Interface edits in a minibinder against a Paracoccaceae DUF3572 domain-containing protein

Target sequence: MSRQETAEITALQALGWLVGQPEELGGFLNASGASPGDLARLARDPHFLAAMIDFLLETDDRVLACTRDLNLPPTALGEARQGLPGGRDPHWT

Starting binder sequence: FSDAKIPILHQIIANVLRDVKEKMNAGPMTKKEIRRLMRNTRDIIAVIQKFIDEFKAEPNPTEMDLKFIKFAKEKKAEFEELLRQLQAML

Backbone model:
């Protein structure tokens, strides 16, 4: 499985978590200009998945709540971001 | 969607259904809370319908695709029943 496909799977899990968080979902949809009907398209588009991960990464509270509920390591969203479009920014290392 | 992603979609839909049911059973809700949960449930139904449409558009569906379509239709019907129950609470 490619690095990008592995990242997309983690992002899909995070999207599933986000759909269950009405206020956070509303914030993301408002910020991205998307509607709920666009989420099926979002799930197929690595660029939208990257934007959704960036939204979650904006606060530690989102990251911790999401990874805890999914039983993932707290670093899982950051690692997934690196496998999605625009994620190979070397400044982080 | 790859075969690795389809089980994730199953899990997402099942978990969201459980979460909506848990919210409905957690105790009395205000009319504002009922309306908010109704809007969320309608959004979930729309998402599920878009997934169904995309999988049905596949010209060479796998057994996993067909099983997902069946599962998604069944869960959509469950969400529609929950929506009716919420409306009756108003």
């Amino acid at each position: 499985m490619s690095r990008q496909e592995t990242a997309e799977i983690t992002a899909l899990q995070a999207l599933g978590w986000l759909v269950g968080q009405p206020e956070e979902l509303g914030g993301f949809l408002n910020a991205s200009g998307a509607s709920p009907g666009d989420l099926a398209r979002l799930a197929r588009d690595p660029h939208f998945l990257a934007a959704m991960i960036d939204f979650l990464l904006e606060t530690d509270d989102r990251v911790l709540a999401c990874t805890r509920d999914l039983n993932l390591p707290p670093t899982a969203l950051g690692e997934a971001r690196q496998g999605l479009p625009g994620g190979r920014d070397p400044h982080w290392t | 969607f790859s075969d690795a992603k389809i089980p994730i979609l199953h899990q997402i839909i099942a978990n969201v259904l459980r979460d909506v049911k848990e919210k409905m059973n957690a105790g009395p809700m205000t009319k504002k809370e009922i309306r908010r949960l109704m809007r969320n449930t309608r959004d979930i139904i729309a998402v599920i319908q878009k997934f169904i449409d995309e999988f049905k558009a596949e010209p060479n569906p796998t057994e996993m695709d067909l099983k997902f379509i069946k599962f998604a239709k069944e869960k959509k019907a469950e969400f529609e029943e929950l929506l009716r129950q919420l409306q009756a609470m108003l």

The site on the DUF3572 domain-containing protein was largely helical. The N-terminal loop and first helix of the 90-residue binder met the stretch from target Glu5 to Gly16. The second helix lay along target Pro36 to Arg44, a stretch also reached by binder Phe1.

All structures and binding effects described here were predicted by computation, and none was measured. Each mutant was made from, and compared with, the best design so far, called the incumbent.

(1) The joint effect of F1M and A4R was to weaken the predicted interaction with the target. Binder Phe1 had rested against target Ala43 and Arg44, while binder Ala4 only grazed target Met1, Glu5 and Ile9. The mutant could not be placed reliably on the target. Loss of the aromatic ring or crowding by the long arginine may have been responsible, and the starting design remained the incumbent.

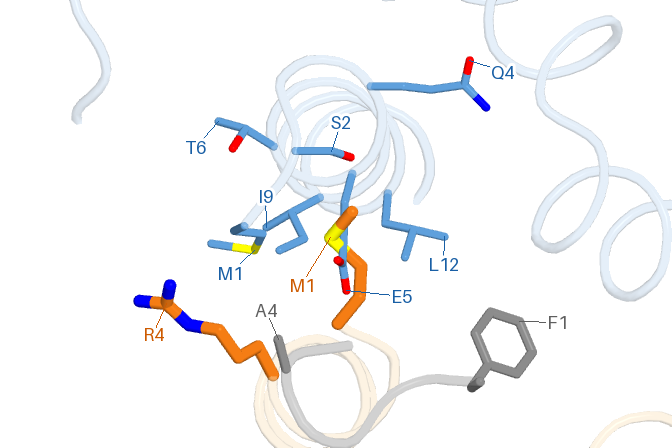
F1M and A4R near target Met1, Glu5 and Ile9, with old side chains in gray, new ones in orange and target residues in blue. Dashes in these pictures mark polar contacts in a single prediction; the description keeps to bonds found in a majority of the models.

(2) I12F, compared with the incumbent, produced looser predicted binding. Binder Ile12, in the first helix, had lain against target Gly16, where the absence of a side chain lets a neighboring helix approach closely. The mutant had no dependable binding pose, possibly because the rigid ring was too large for that space. Isoleucine was retained.

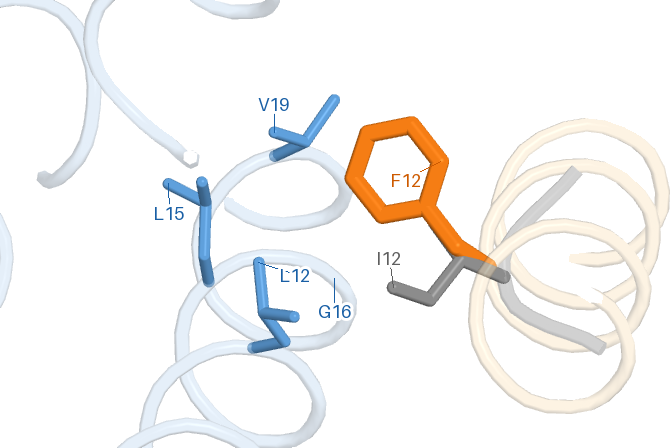
I12F beside target Leu12, Leu15, Gly16 and Val19.

(3) With K50F, the modelled complex stayed about as stable as before. Binder Lys50, in the second helix, had made only marginal contact with target Gly37 and Ala40, whereas phenylalanine packed against both and against Arg41. The added contact brought no evident benefit, and the edit was not carried forward.

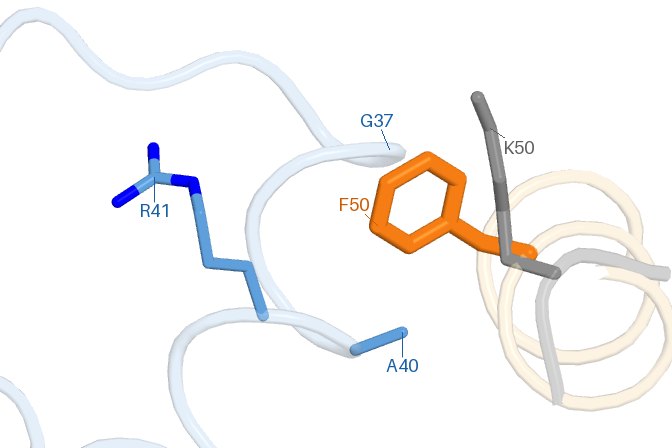
K50F beside target Gly37, Ala40 and Arg41.

(4) The main consequence of S2A with D43E was a much weaker predicted interaction. Binder Ser2 had formed a hydrogen bond to target Glu5, and binder Asp43 had sat against target Pro36. Alanine lacks the serine hydroxyl, and glutamate extends a negative charge farther beside a nonpolar ring. Either could have contributed, but no reliable pose was obtained, and both edits were dropped.

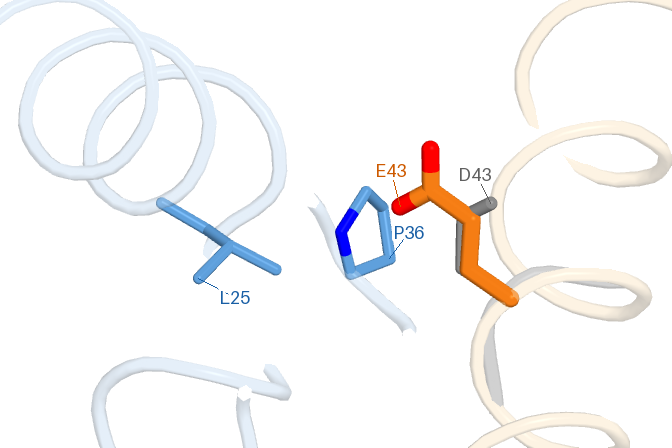
D43E beside target Leu25 and Pro36.

(5) F1Y and F51I together gave looser computed binding than the incumbent. The two binder phenylalanines had shared a patch, with Phe1 on target Ala43 and Arg44 and Phe51 on target Ala40 and Ala43. Alanines offer a shallow, nonpolar surface that a flat ring can cover. Adding a hydroxyl to one ring while replacing the other with a branched chain may have spoiled that fit. The mutant's placement was uncertain, and it was set aside.

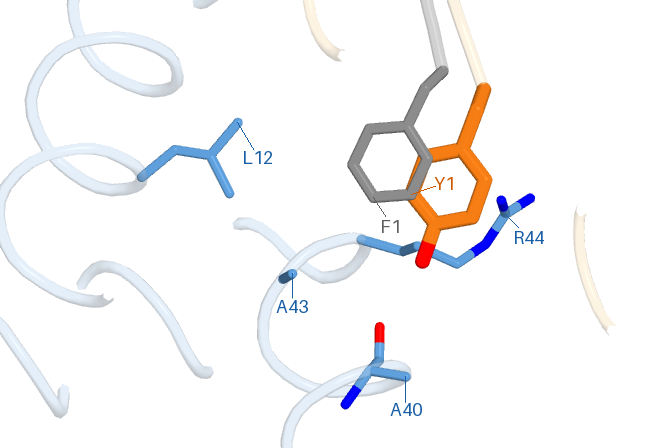
F1Y near target Leu12, Ala40, Ala43 and Arg44.

(6) Owing to I8T, the modelled complex strengthened. Binder Ile8, in the first helix, had packed against target Ile9, Leu12 and Gln13, which the smaller threonine only brushed. Reduced contact did not by itself explain the gain, although threonine may have relieved crowding or better suited the polar Gln13. This mutant became the incumbent.

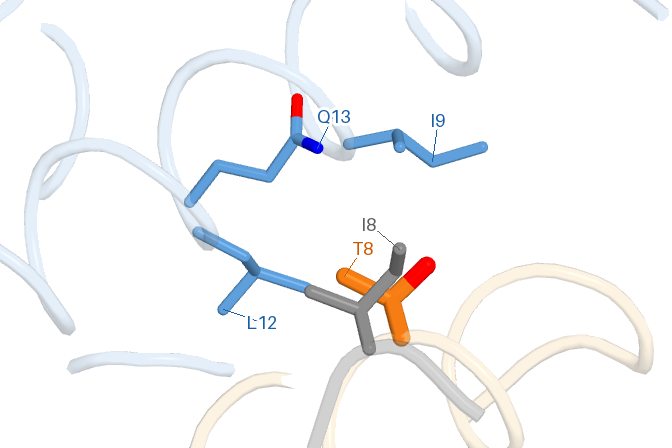
I8T beside target Ile9, Leu12 and Gln13.

(7) The effect of F55L was to weaken the predicted interaction sharply. Binder Phe55 had scarcely reached target Arg44, yet the mutant had no well-defined pose. So slight a contact did not account for the loss. The ring may instead have supported the binder's own fold near the interface, and it was retained.

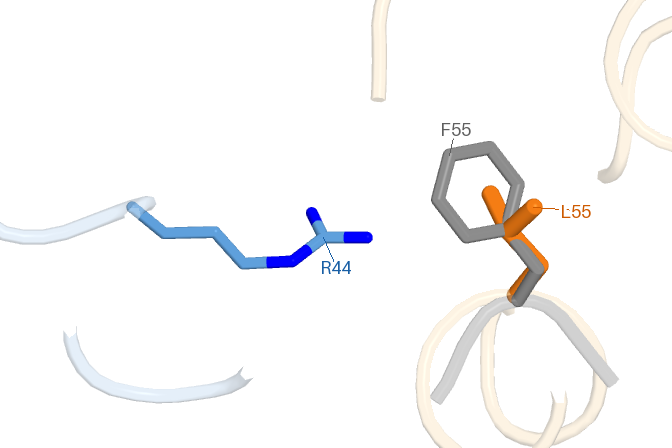
F55L near target Arg44.

(8) V16L, set against the incumbent, produced much tighter predicted binding. Binder Val16 had only skimmed target Gly16, whereas leucine packed against target Val19. The longer side chain probably bridged a gap to this hydrophobic surface, and leucine's greater preference for helices may also have steadied the first helix. V16L was carried forward with I8T.

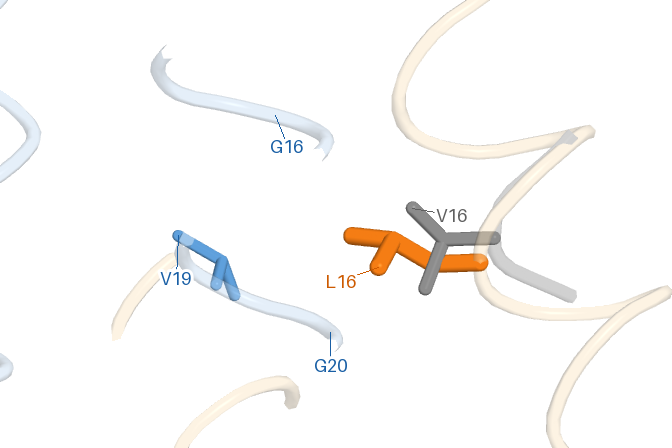
V16L beside target Gly16, Val19 and Gly20.

(9) As a result of E54Y, the modelled complex weakened greatly. Binder Glu54 had formed a salt bridge with target Arg44, which a neutral tyrosine cannot reproduce. The binder shifted on the target, placing Tyr54 against target Val19, Leu25 and Leu39 and losing the hydrogen bond from binder Ser2 to target Glu5. This suggested that the charge pair helped hold the binder in register. The edit was rejected.

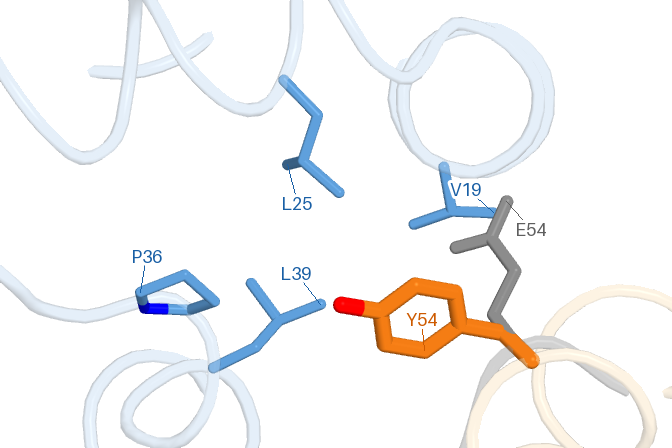
E54Y with target Val19, Leu25, Pro36 and Leu39.

(10) The central finding for F51Y was a far weaker predicted interaction. Binder Phe51 had covered target Ala40 and Ala43, and no trustworthy pose emerged with tyrosine. Because the two side chains differ only by a hydroxyl, the patch probably lacked either the room or a hydrogen-bond partner for that group. The incumbent was unchanged.

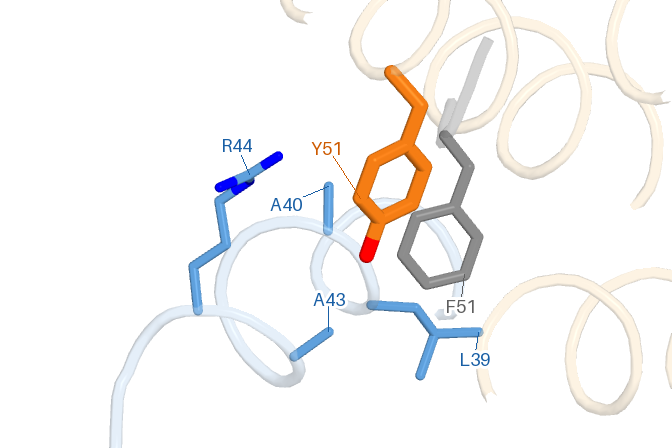
F51Y beside target Leu39, Ala40, Ala43 and Arg44.

(11) F51K, relative to the incumbent, gave much looser computed binding. It replaced the ring on target Ala40 and Ala43 with a flexible, charged chain, and the mutant could not be positioned with confidence. Burying a positive charge near target Arg41 and Arg44 was likely to be costly. Phe51 was kept, and the results at this position were consistent with a need for a nonpolar ring.

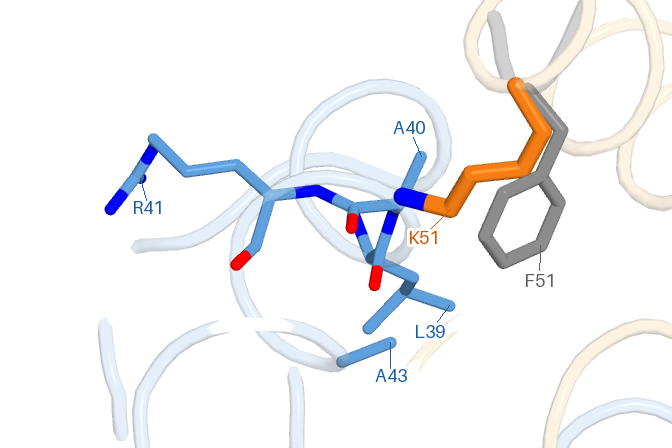
F51K beside target Leu39, Ala40, Arg41 and Ala43.

(12) Owing to D43I and K50G together, the modelled complex strengthened. Binder Ile43 lay against target Pro36 as aspartate had, but offered a hydrocarbon surface in place of a charge. Binder Lys50, which in this incumbent packed against target Gly37 and Ala40, gave way to a glycine that hardly met them. Binder Asn40 also gained contact with target Gly20. Better matching at the proline and a closer approach of the second helix were both plausible, so neither edit could be credited alone. Both entered the incumbent.

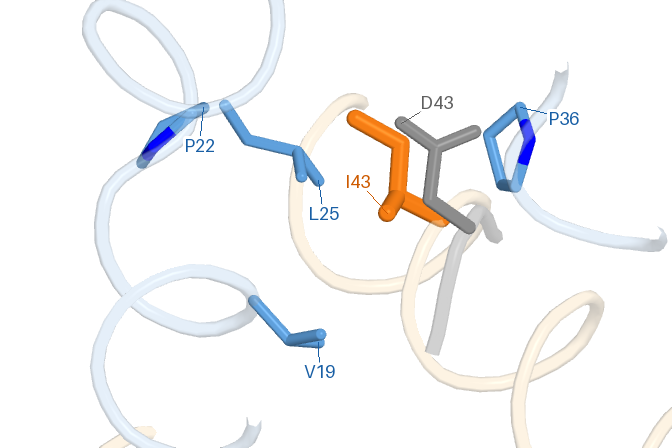
D43I among target Val19, Pro22, Leu25 and Pro36.

(13) The net effect of A46L was to leave the predicted interaction about the same. Binder Ala46 had lightly touched target Pro36 and Gly37, and leucine packed more fully against Pro36. Binder Ile43 and Val47 already contacted that proline, so further coverage may have had little to add. Alanine was retained.

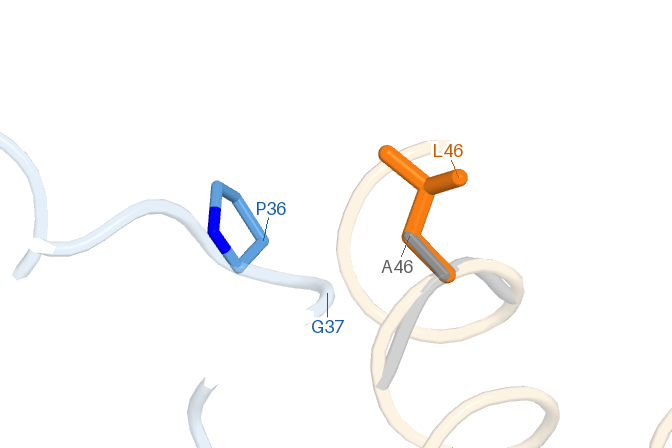
A46L beside target Pro36 and Gly37.

(14) F1Y with G50I produced much looser predicted binding than the incumbent. The edits added a hydroxyl to the ring that had lain on target Ala43 and Arg44, and a branched side chain where glycine had just reached target Gly37 and Ala40. No reliable pose was found, and neither edit was kept. F1Y had now appeared in two unfavorable pairs, but its own contribution remained unresolved.

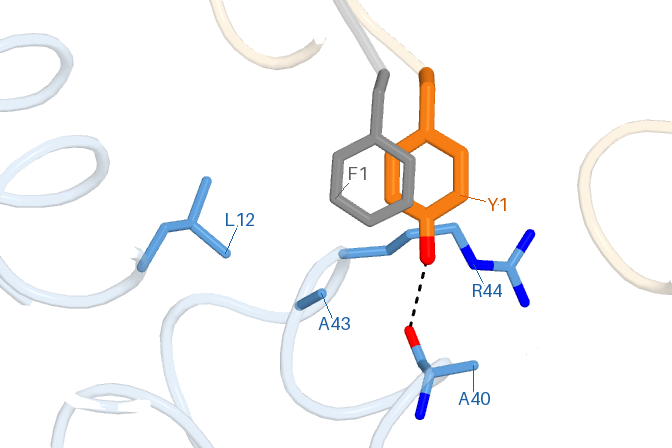
F1Y with target Leu12, Ala40, Ala43 and Arg44.

(15) With L9K and I12V, the modelled complex weakened markedly. Binder Lys9 still contacted target Leu12, as leucine had, but brought a charge to a hydrophobic contact. Binder Ile12 had packed against target Leu12 and Gly16, whereas the shorter valine only grazed these and Gln13. Elsewhere, binder Thr8 gained contact with target Ile9, and binder Ile43 with target Leu25 and Leu39, while binder Ser2, Asn40 and Val47 lost their respective contacts with target Glu5, Gly20 and Val19. Either edit could have driven this rearrangement, and both were discarded.

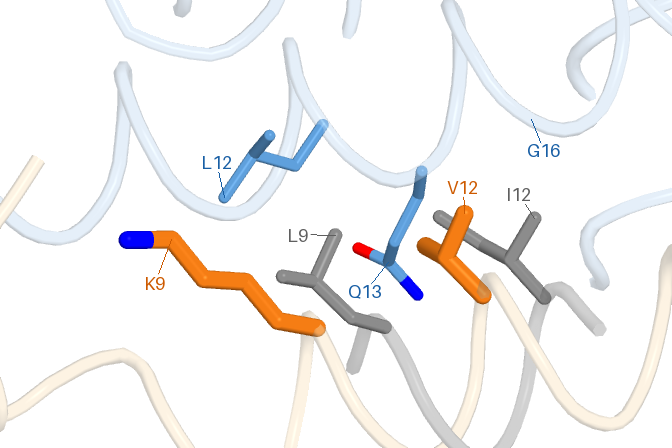
L9K and I12V beside target Leu12, Gln13 and Gly16.

(16) The finding for H10M with N40H was an essentially unchanged predicted interaction. Neither residue at binder position 10 made steady contact with the target. Binder His40 reproduced the role of asparagine, hydrogen bonding to the backbone of target Val19 and lying against Gly20 and Pro22, plausibly because both side chains carry an NH donor. Binder Lys5 gained contact with target Ile9, and binder Val47 lost contact with target Val19. The incumbent stood.

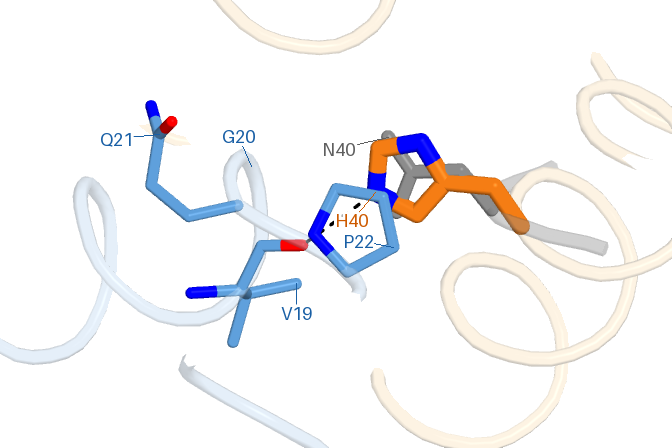
N40H beside target Val19, Gly20, Gln21 and Pro22.

(17) G50Y, compared with the incumbent, gave far looser computed binding. Glycine had made little contact with target Gly37 and Ala40, whereas tyrosine pressed against target Pro36 and Gly37. Binder Phe51 gained contact with target Ala43, but binder Leu9, Val47 and Glu54 lost their packing against target Leu12, Pro36 and Arg41, respectively. The ring may have wedged the surfaces apart. The neutral result of K50F was compatible with this reading, since it had exchanged one large residue for another. Glycine was kept.

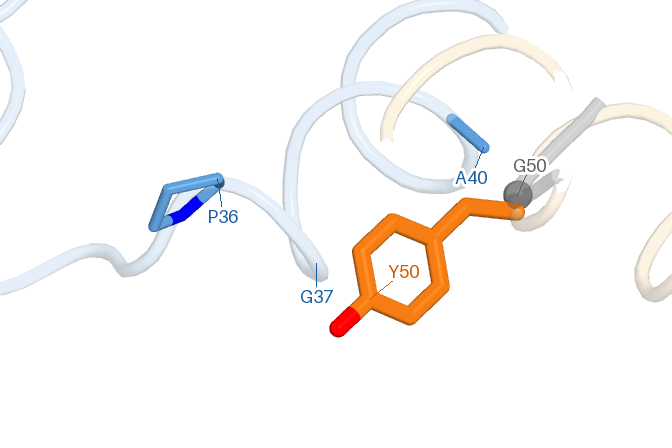
G50Y beside target Pro36, Gly37 and Ala40.

The best design overall was mutant 12, which carried I8T, V16L, D43I and K50G. It was predicted to bind far better than the starting design, and its interface was modelled with confidence.

Final binder sequence: FSDAKIPTLHQIIANLLRDVKEKMNAGPMTKKEIRRLMRNTRIIIAVIQGFIDEFKAEPNPTEMDLKFIKFAKEKKAEFEELLRQLQAML

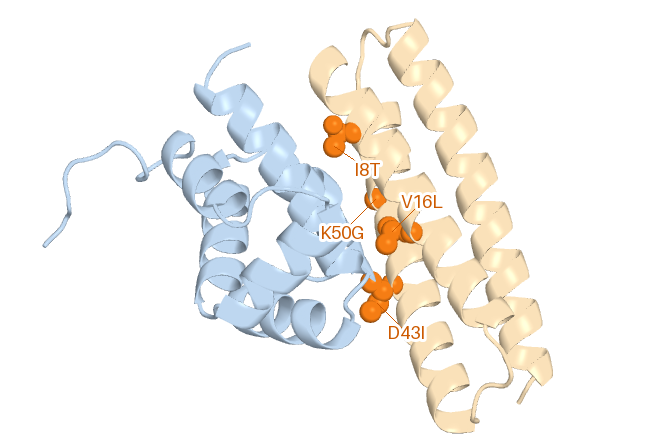
The whole final complex, with the target in pale blue, the binder in pale orange and side chains that differ from the start as orange spheres.

On the binder's first helix, the predictions favored aliphatic side chains of well-matched size: Leu9 on target Leu12, Ile12 on target Leu12 and Gly16, and especially Leu16 reaching target Val19. The smaller threonine was preferred to isoleucine at position 8. On the second helix, they favored Ile43 on target Pro36 in combination with glycine at position 50, and phenylalanine at both position 51, over target Ala40, and position 55. Binder Val47 on target Val19 and Pro36, and binder Phe1 on target Ala43 and Arg44, added further packing.

Among polar contacts, the predictions most directly supported an acidic residue at binder position 54, opposite target Arg44. Position 40 accepted either asparagine or histidine as a partner for the backbone of target Val19. The final model also paired binder Ser2 with target Glu5, binder Lys5 with target Glu8, and binder Arg36 and Arg39 with target Glu23, although none of these was tested alone. The predictions disfavored phenylalanine at binder position 12, a hydroxyl or charge at 51, tyrosine at 50 or 54, and leucine at 55. Extra bulk facing target Pro36 and Gly37 from positions 46 and 50 brought no predicted gain, even where it added contact.